The target is a type II toxin-antitoxin system Phd/YefM family antitoxin from Pseudomonadota, possibly just one domain of it.

Target sequence: PRKTQTLESDHWTVAGAKARLSEVIERAQSDPQIITRHGKPSVVMVSAQEWARKTVRKGTLAEFLMASP

Starting antibody Fv, with VH and VL each numbered sequentially: VH: EVQLQQSGAELVRPGASVKLSCTASGFDIISRNLHWVKQRPEQGLEWIGRILAILGIIEYDPSFQGKATITADTSSNTAYLELSSLTSEDTAVYYCTRFGMAGGRLLAYWGQGTSVTVSS VL: DIQMTQSPASLSASVGETVTITCRASGNIDNKLAWYQQKQGKSPQLLVYNANKLADGVPSRFSGSGSGTQYSLKINSLQPEDFGSYYCQHGISFSALTFGGGTKLEVK

Here is the predicted structure of the unmutated complex.
Amino acid sequence: PRKTQTLESDHWTVAGAKARLSEVIERAQSDPQIITRHGKPSVVMVSAQEWARKTVRKGTLAEFLMASP
Amino acid sequence: EVQLQQSGAELVRPGASVKLSCTASGFDIISRNLHWVKQRPEQGLEWIGRILAILGIIEYDPSFQGKATITADTSSNTAYLELSSLTSEDTAVYYCTRFGMAGGRLLAYWGQGTSVTVSS
Amino acid sequence: DIQMTQSPASLSASVGETVTITCRASGNIDNKLAWYQQKQGKSPQLLVYNANKLADGVPSRFSGSGSGTQYSLKINSLQPEDFGSYYCQHGISFSALTFGGGTKLEVK
Repeated sequence: PRKTQTLESDHWTVAGAKARLSEVIERAQSDPQIITRHGKPSVVMVSAQEWARKTVRKGTLAEFLMASP
Repeated sequence: EVQLQQSGAELVRPGASVKLSCTASGFDIISRNLHWVKQRPEQGLEWIGRILAILGIIEYDPSFQGKATITADTSSNTAYLELSSLTSEDTAVYYCTRFGMAGGRLLAYWGQGTSVTVSS
Repeated sequence: DIQMTQSPASLSASVGETVTITCRASGNIDNKLAWYQQKQGKSPQLLVYNANKLADGVPSRFSGSGSGTQYSLKINSLQPEDFGSYYCQHGISFSALTFGGGTKLEVK
């Protein structure tokens, strides 16, 4: 029951994301979803609308992913 | 359980600045849109702006440009709203809020609000 | 820039009555509209989202309807706990939130 899906989780294993891809996409319409590999953030899924609204902050995603513990 | 806990009431003088905080528990703010909303008596709810730290996005309503500064400290899971050059029109309750979707359902979480009173 | 015009600004009603509150959007919002209830001294609470979907735990006497630029919140058979303020809102999580001016629902 620890991994019962709740609204508050935004991290997914690759297997979890694959199994529930439609849900991951749905949640990404509200907030980015993070897909992990080996416990580390690997991919950030964002809605196309949010991506289109991005301005001049082109480096911050890569920096965040590299700085994650 | 998701909570947004806001800092306590503020009584400040005109012309001063104030910095309000909103600390999240039950989720990480780095990857969530977090909004600030102002509510003056009789004026209803006004959107101030939002922060989405993972993408480096901070947006403000044009009427709050230069008045409000939104920041976040992801290590403490806390967002901040700073208001500058305070006037009586800044007297209000300020809320932080976030939303989420699960199973086609929307959930909305609001902080308890922080009262700011600007008086001479 | 979507503006939300909410009416009426205030409304008096008795327990058991049915009331309707409306919002008009200045342009297409494609049912992306929420309704909130706010009781004195409390944070807003979500009632309806996507124009006509009830939030979890909201009694079925509340219903939302509308499309395009015209939306309504209906409260059937008012209960004592329903008195307070109501707001419509466009925009969720993606950009600016835009609120209607509010409706204060008072006991007659």

All structures and binding changes here come from a computer model's assessment of each variant, and none is measured.

## Trial 1: two serines in CDR-L3

What happens when the starting design receives VL S93A and VL S95L?

Prediction: Computed binding stays about level. The model cannot place the starting design on the target with confidence, so there are no old contacts to compare. In the variant, VL A93 grazes target Q29 and S30, and VL L95 brushes target Q49 and E50. Both edits put nonpolar side chains beside polar residues, and such glancing contacts probably offer little. The starting design remains the current lead.

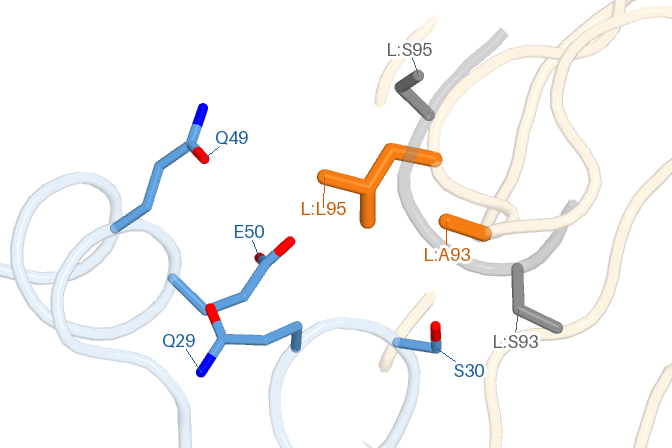
VL S93A and S95L near target Q29, S30, Q49 and E50, with the old binder laid onto the new pose and, as in all close-ups, old side chains gray, new ones orange and target residues blue. Only one of the repeated predictions is pictured each time, with dashes for its possible hydrogen bonds; some don't hold up in repeat predictions, and the text doesn't count them.

## Trial 2: a tyrosine and a serine

How does the design respond to VH G100Y in CDR-H3 together with VL I92S in CDR-L3?

Prediction: The pair is expected to help. Where the start had no reliable placement, VH Y100 now rests against target E8, in a helix, and VL S92 lightly meets target Q49. Tyrosine offers a broad surface that glycine lacks, while serine is a small, polar neighbor for a glutamine. Either could contribute, and this trial cannot separate them. Both are carried into the new current lead.

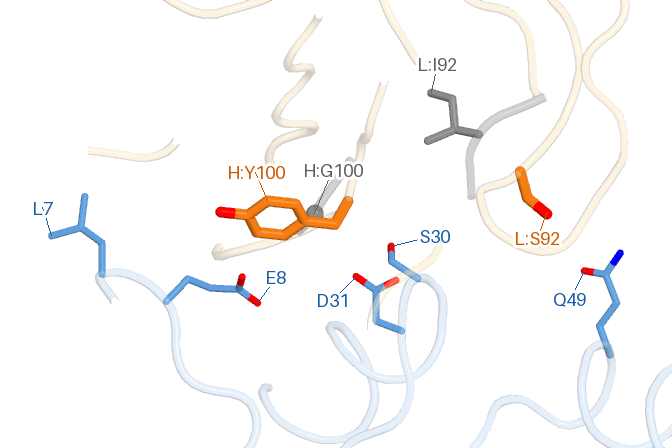
VH G100Y and VL I92S, with target L7, E8, S30, D31 and Q49.

## Trial 3: CDR-H1 and CDR-L3

What follows from combining VH D28L with VL S93A and VL S95T?

Prediction: The edits are predicted to be tolerated, with no clear gain. VH position 28 has no lasting hold on the target as either aspartate or leucine. VL A93 lies against target S30 just as serine did, suggesting that this contact needs no hydroxyl. VL T95 sits against target R53, where serine only skimmed Q49 and R53.

Elsewhere, VH L55 gains contact with target P32, and VH Y100 forms a hydrogen bond to target E8. These additions bring no net advantage, and the current lead is unchanged.

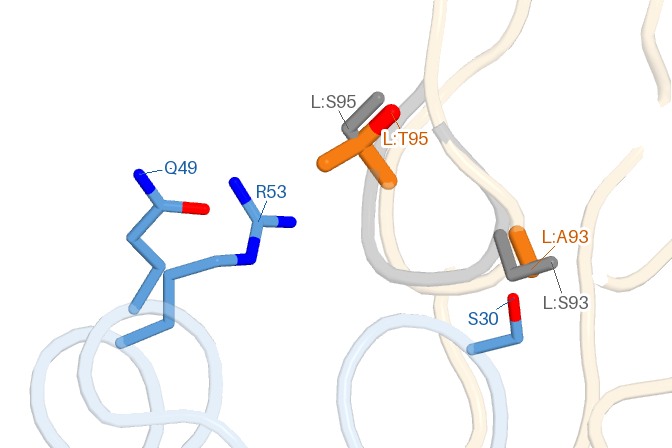
VL S93A and S95T, with target S30, Q49 and R53.

## Trial 4: a proline in CDR-L3

What does VL F94P do on its own?

Prediction: Computed binding goes up. VL F94 lay across target Q29, S30, D31, S47 and E50, and its backbone made a hydrogen bond to target R53. Proline keeps only the contact with E50, so the contacts do not explain the gain. Proline restricts the backbone and may favor a useful loop shape, or the bulky phenyl ring may have suited this polar patch poorly. VL P94 joins the current lead.

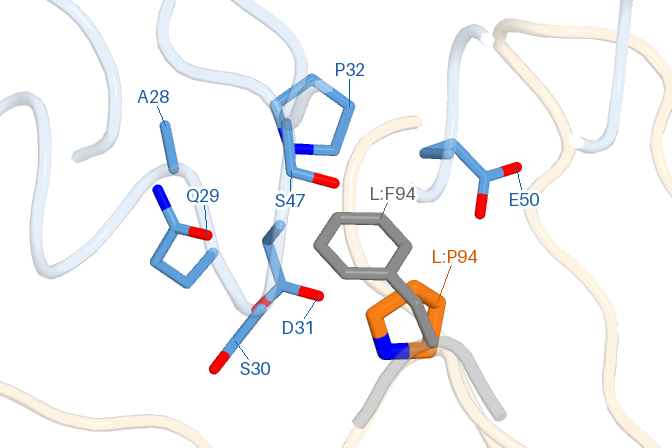
VL F94P, with target Q29, S30, D31, S47 and E50 among the residues drawn.

## Trial 5: two phenylalanines

How does the complex fare with VH N33F in CDR-H1 and VH R50F in CDR-H2?

Prediction: The pair is predicted to destabilize the complex severely, and the model no longer finds a dependable placement. In the current lead, VH N33 hydrogen-bonds to the backbone of target S30 and engages target D31 through both its side chain and its backbone. VH R50 forms a salt bridge with target E50, although it also sits near the like charge of target R53.

Phenylalanine can supply neither the amide's hydrogen bonds nor the positive charge. Those losses are a plausible cause, but their shares are unknown. Neither edit is kept.

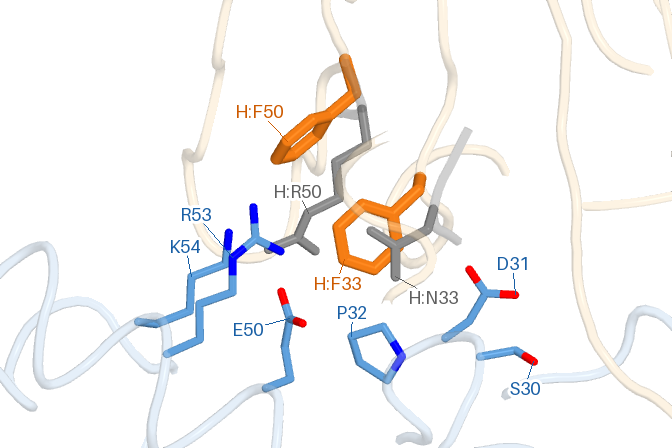
VH N33F and R50F, with target S30, D31, E50 and R53 among the residues drawn.

## Trial 6: a glutamate in CDR-H3

What is the effect of VH A102E alone?

Prediction: This edit is expected to hurt. VH A102 nestles against target R27, in a helix. A glutamate might seem a natural partner for that arginine, but VH E102 makes no persistent contact with the target. The longer, charged side chain may fit less well than a methyl group, and target E26 next door could repel it. VH L55 picks up contact with target V46, which does not make up the difference. The current lead keeps its alanine.

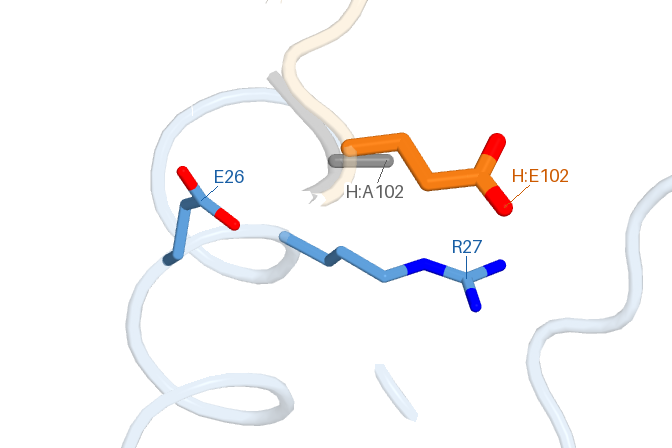
VH A102E, with target E26 and R27.

## Trial 7: three positions in CDR-H3

What comes of making VH M101S, VH A102G and VH R105F together?

Prediction: Computed binding rises sharply. The binder shifts on the target, and VH position 101 trades methionine's contact with target E26 for serine's close fit and hydrogen bond to target E8. VH G102 only brushes target R27, where alanine sat snugly. VH R105 hardly reached target E26, whereas F105 lies against target Q29 and S30 and makes a backbone hydrogen bond to S30.

CDR-H2 moves too: VH I54 meets target V44, and VH L55 meets target V46 and K54. Lost along the way are the contact of VH I57 with target E50, the salt bridge from VH R98 to target D31, and the backbone hydrogen bond from VH G103 to target E26.

A hydroxyl suits a carboxylate, and aliphatic side chains suit valines, so the new arrangement may match the surface better. No single edit can take the credit, and all three enter the current lead.

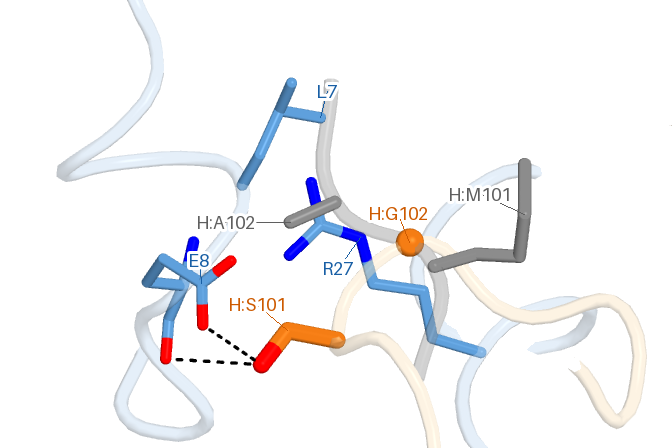
VH M101S and A102G near target L7, E8 and R27, with the old binder laid onto the new pose.

## Trial 8: edits in three loops

What happens with VH D28T, VH Y100G and VL L97I?

Prediction: Computed binding hardly moves. VH position 28 and VL position 97 make no sustained target contact before or after. VH Y100 by now only skims target L7, and the glycine replacing it only skims target D31. The backbone hydrogen bond from VH F105 to target S30 disappears without an evident cost. The edited side chains appear peripheral in this pose, and the current lead stands.

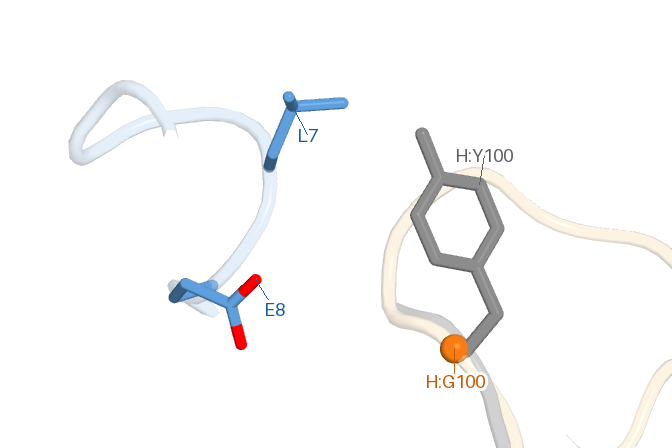
VH Y100G, with target L7 and E8.

## Trial 9: larger side chains

How do VH I54F, VH G102R and VL S95L affect the complex?

Prediction: Together they are predicted to be highly damaging. VH F54 contacts target V44, in a strand, as isoleucine did. VH R102 gives up glycine's faint contact with target R27 to lie against target L7 and hydrogen-bond to its backbone. VL L95 loses serine's slight touch on target R53, and VH F99 comes away from target D31.

These contacts do not readily account for so large a drop. Added bulk may disturb how the loops sit, but no one edit can be blamed. All three are dropped.

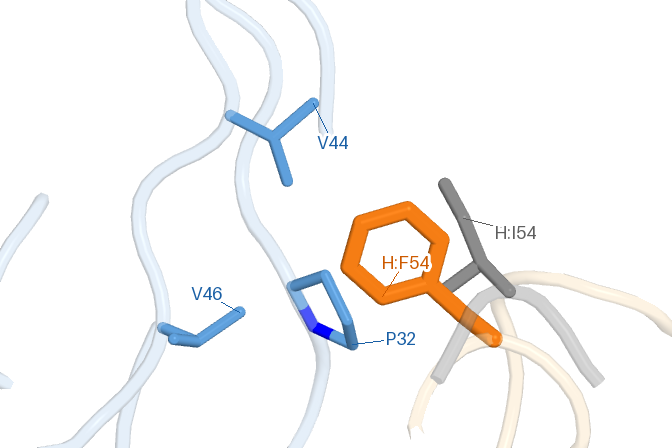
VH I54F, with target P32, V44 and V46.

## Trial 10: leucine to isoleucine

What does VL L97I do by itself?

Prediction: The edit is expected neither to help nor to hurt. This CDR-L3 position has no regular contact with the target in either form. Moving the branch point of a hydrophobic side chain evidently matters little here, in agreement with trial 8. The current lead retains leucine.

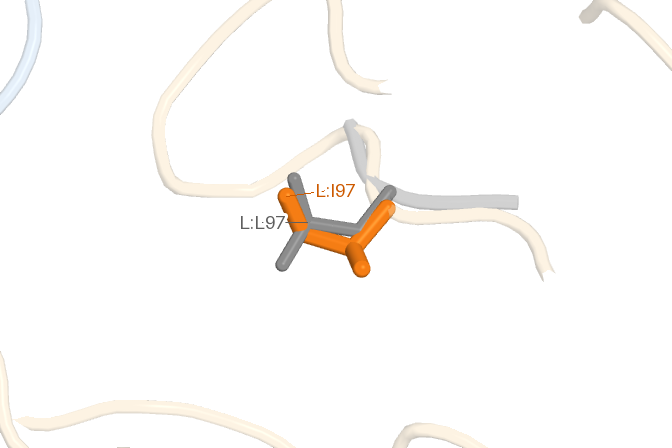
VL L97I, with no target residue close enough to be drawn.

## Trial 11: polar residues in CDR-H3

What results from VH G102N combined with VH F105T?

Prediction: Computed binding falls steeply. VH N102 grazes target R27 much as glycine did, but VH T105 loses phenylalanine's contacts with target Q29 and S30, including the backbone hydrogen bond. The binder shifts, VH R98 switches its salt bridge from target E8 to D31, and VH F99 leaves target S30 and D31.

Trial 8 lost that same hydrogen bond at no clear cost, so the missing ring is the likelier problem at position 105. Asparagine could also constrain the loop at position 102. The current lead takes neither edit.

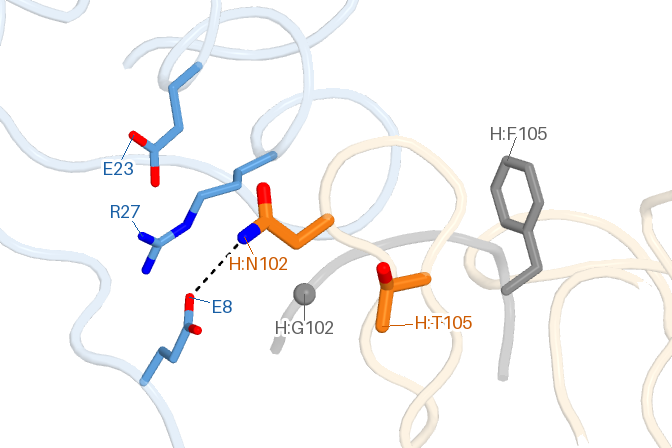
VH F105T and G102N near target E8, E23 and R27, with the old binder laid onto the new pose.

## Trial 12: charged residues in CDR-H2

How does the design fare with VH R50L, VH E59D and VL S93N?

Prediction: The combination is expected to hurt. VH L50 no longer engages the target, which removes both the salt bridge to target E50 and the unfavorable closeness to target R53. The shorter VH D59 keeps glutamate's salt bridge to R53 but no longer lies along that side chain. VL N93 meets target Q49 more fully than serine did, while VH L55 loses target K54.

A looser grip on this charged helix is a reasonable explanation. It would fit trial 5, where VH R50 was also replaced, though neither trial isolates it. The current lead is unchanged.

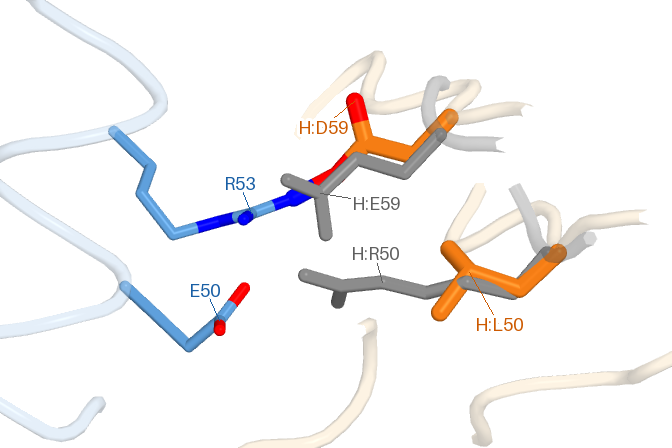
VH E59D and R50L, with target E50 and R53.

## Trial 13: glycine at VH position 100

What happens when VH Y100G is the only edit?

Prediction: The reversion is predicted to be tolerated. Tyrosine's marginal contact with target L7 gives way to glycine's marginal contacts with target E8 and D31, and VH F105 again loses its backbone hydrogen bond to target S30. Whatever the tyrosine contributed in trial 2, it appears dispensable in this pose. With nothing gained by removing it, it stays in the current lead.

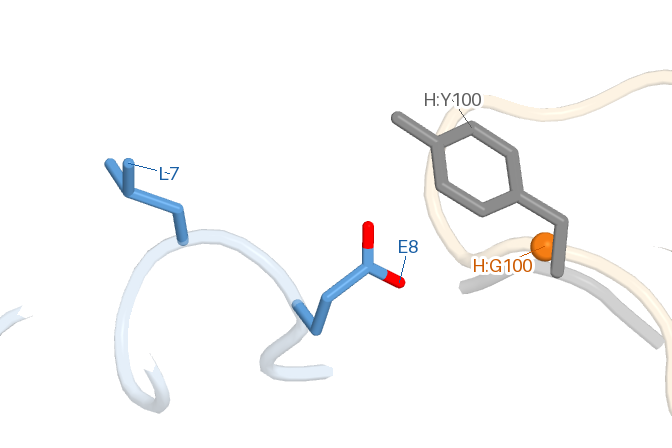
VH Y100G, with target L7 and E8.

## Trial 14: CDR-H1 and CDR-H2

What follows from VH N33I, VH L55N and VH E59K?

Prediction: These edits are predicted to destabilize the complex greatly, leaving no trustworthy pose. Isoleucine cannot reproduce the side-chain hydrogen bonds of VH N33 at target S30 and D31. Asparagine is a polar substitute for VH L55, which rested on target V46 and K54. Lysine reverses the charge of VH E59, the salt-bridge partner of target R53. Any of these could contribute to the loss, and none is carried forward.

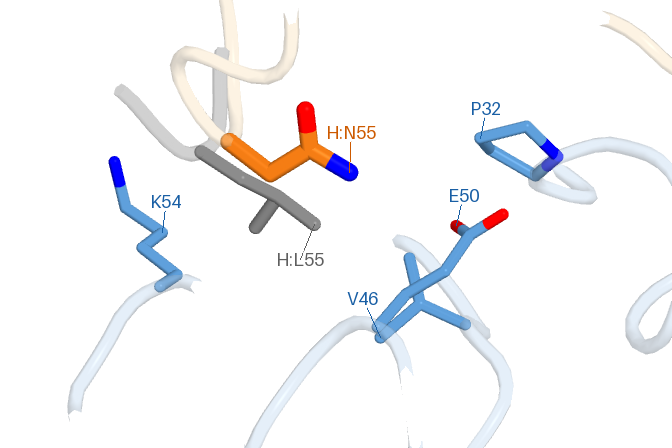
VH L55N, with target P32, V46, E50 and K54.

## Trial 15: edits across the VH loops

How does the complex respond to VH R32D, VH I57P and VH G102N?

Prediction: Computed binding goes down a long way, and the binder's placement becomes uncertain. VH R32 lay against target D10 and D31, formed salt bridges with both, and hydrogen-bonded to the backbone of target E8. Aspartate would bring a negative charge to these acidic loop residues, making it a likely culprit.

VH I57 only skirted target E50, R53 and R57, and VH G102 only grazed target R27. Replacing them could still change loop shape, so the blame remains shared. The current lead stays as it is.

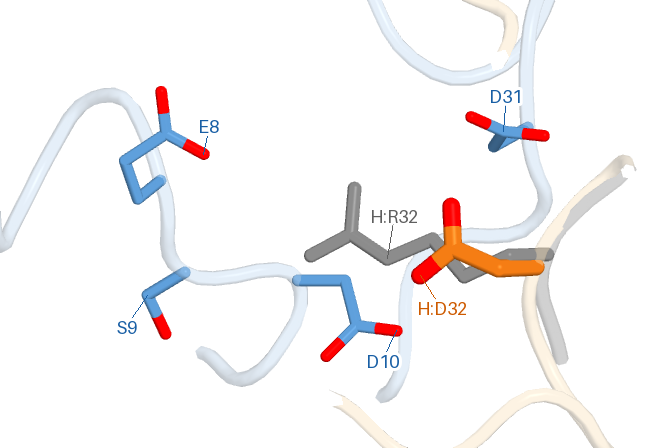
VH R32D near target E8, S9, D10 and D31, with the variant laid onto the earlier design's pose.

## What this target wants

The best design overall comes from trial 7 and carries VH G100Y, M101S, A102G and R105F with VL I92S and F94P. Its predicted binding is far better than that of the start, and the modelled interface is moderately confident.

Final sequence: VH: EVQLQQSGAELVRPGASVKLSCTASGFDIISRNLHWVKQRPEQGLEWIGRILAILGIIEYDPSFQGKATITADTSSNTAYLELSSLTSEDTAVYYCTRFYSGGGFLLAYWGQGTSVTVSS VL: DIQMTQSPASLSASVGETVTITCRASGNIDNKLAWYQQKQGKSPQLLVYNANKLADGVPSRFSGSGSGTQYSLKINSLQPEDFGSYYCQHGSSPSALTFGGGTKLEVK

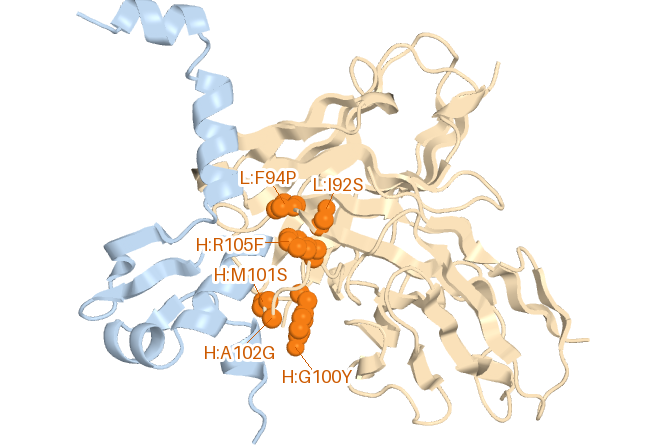
The whole final complex, with the target pale blue, the binder pale orange and side chains that differ from the start as orange spheres.

The predictions favor an interface carried mainly by VH, with positive charges and hydrogen-bond donors facing target E8, D10 and D31. VH R32 bridges D10 and D31, VH S31 bonds to D10, and VH N33 bonds to S30 and D31. Target E8 takes a salt bridge from VH R98 and hydrogen bonds from VH S101 and Y109.

Nearby, they favor aromatic rings, with VH F99 against target S30 and D31 and VH F105 against target Q29 and S30, while the backbone of VH G104 bonds to S30. Aliphatic VH L52, I54 and L55 cover target P32, V44 and V46. The charged helix is matched by VH R50 opposite target E50 and VH E59 opposite target R53, with a backbone bond from VH I58 to target R57. At VL position 94, beside target E50, proline is preferred to phenylalanine.

The predictions argue against reversing those charges, making VH N33 hydrophobic, removing the ring of VH F105 or putting anything larger than alanine at VH position 102. Of these warnings, only the one for VH A102E rests on an edit tried alone. VH positions 28 and 100 and VL position 97 accept the substitutions tried, with little predicted gain or loss in the final pose.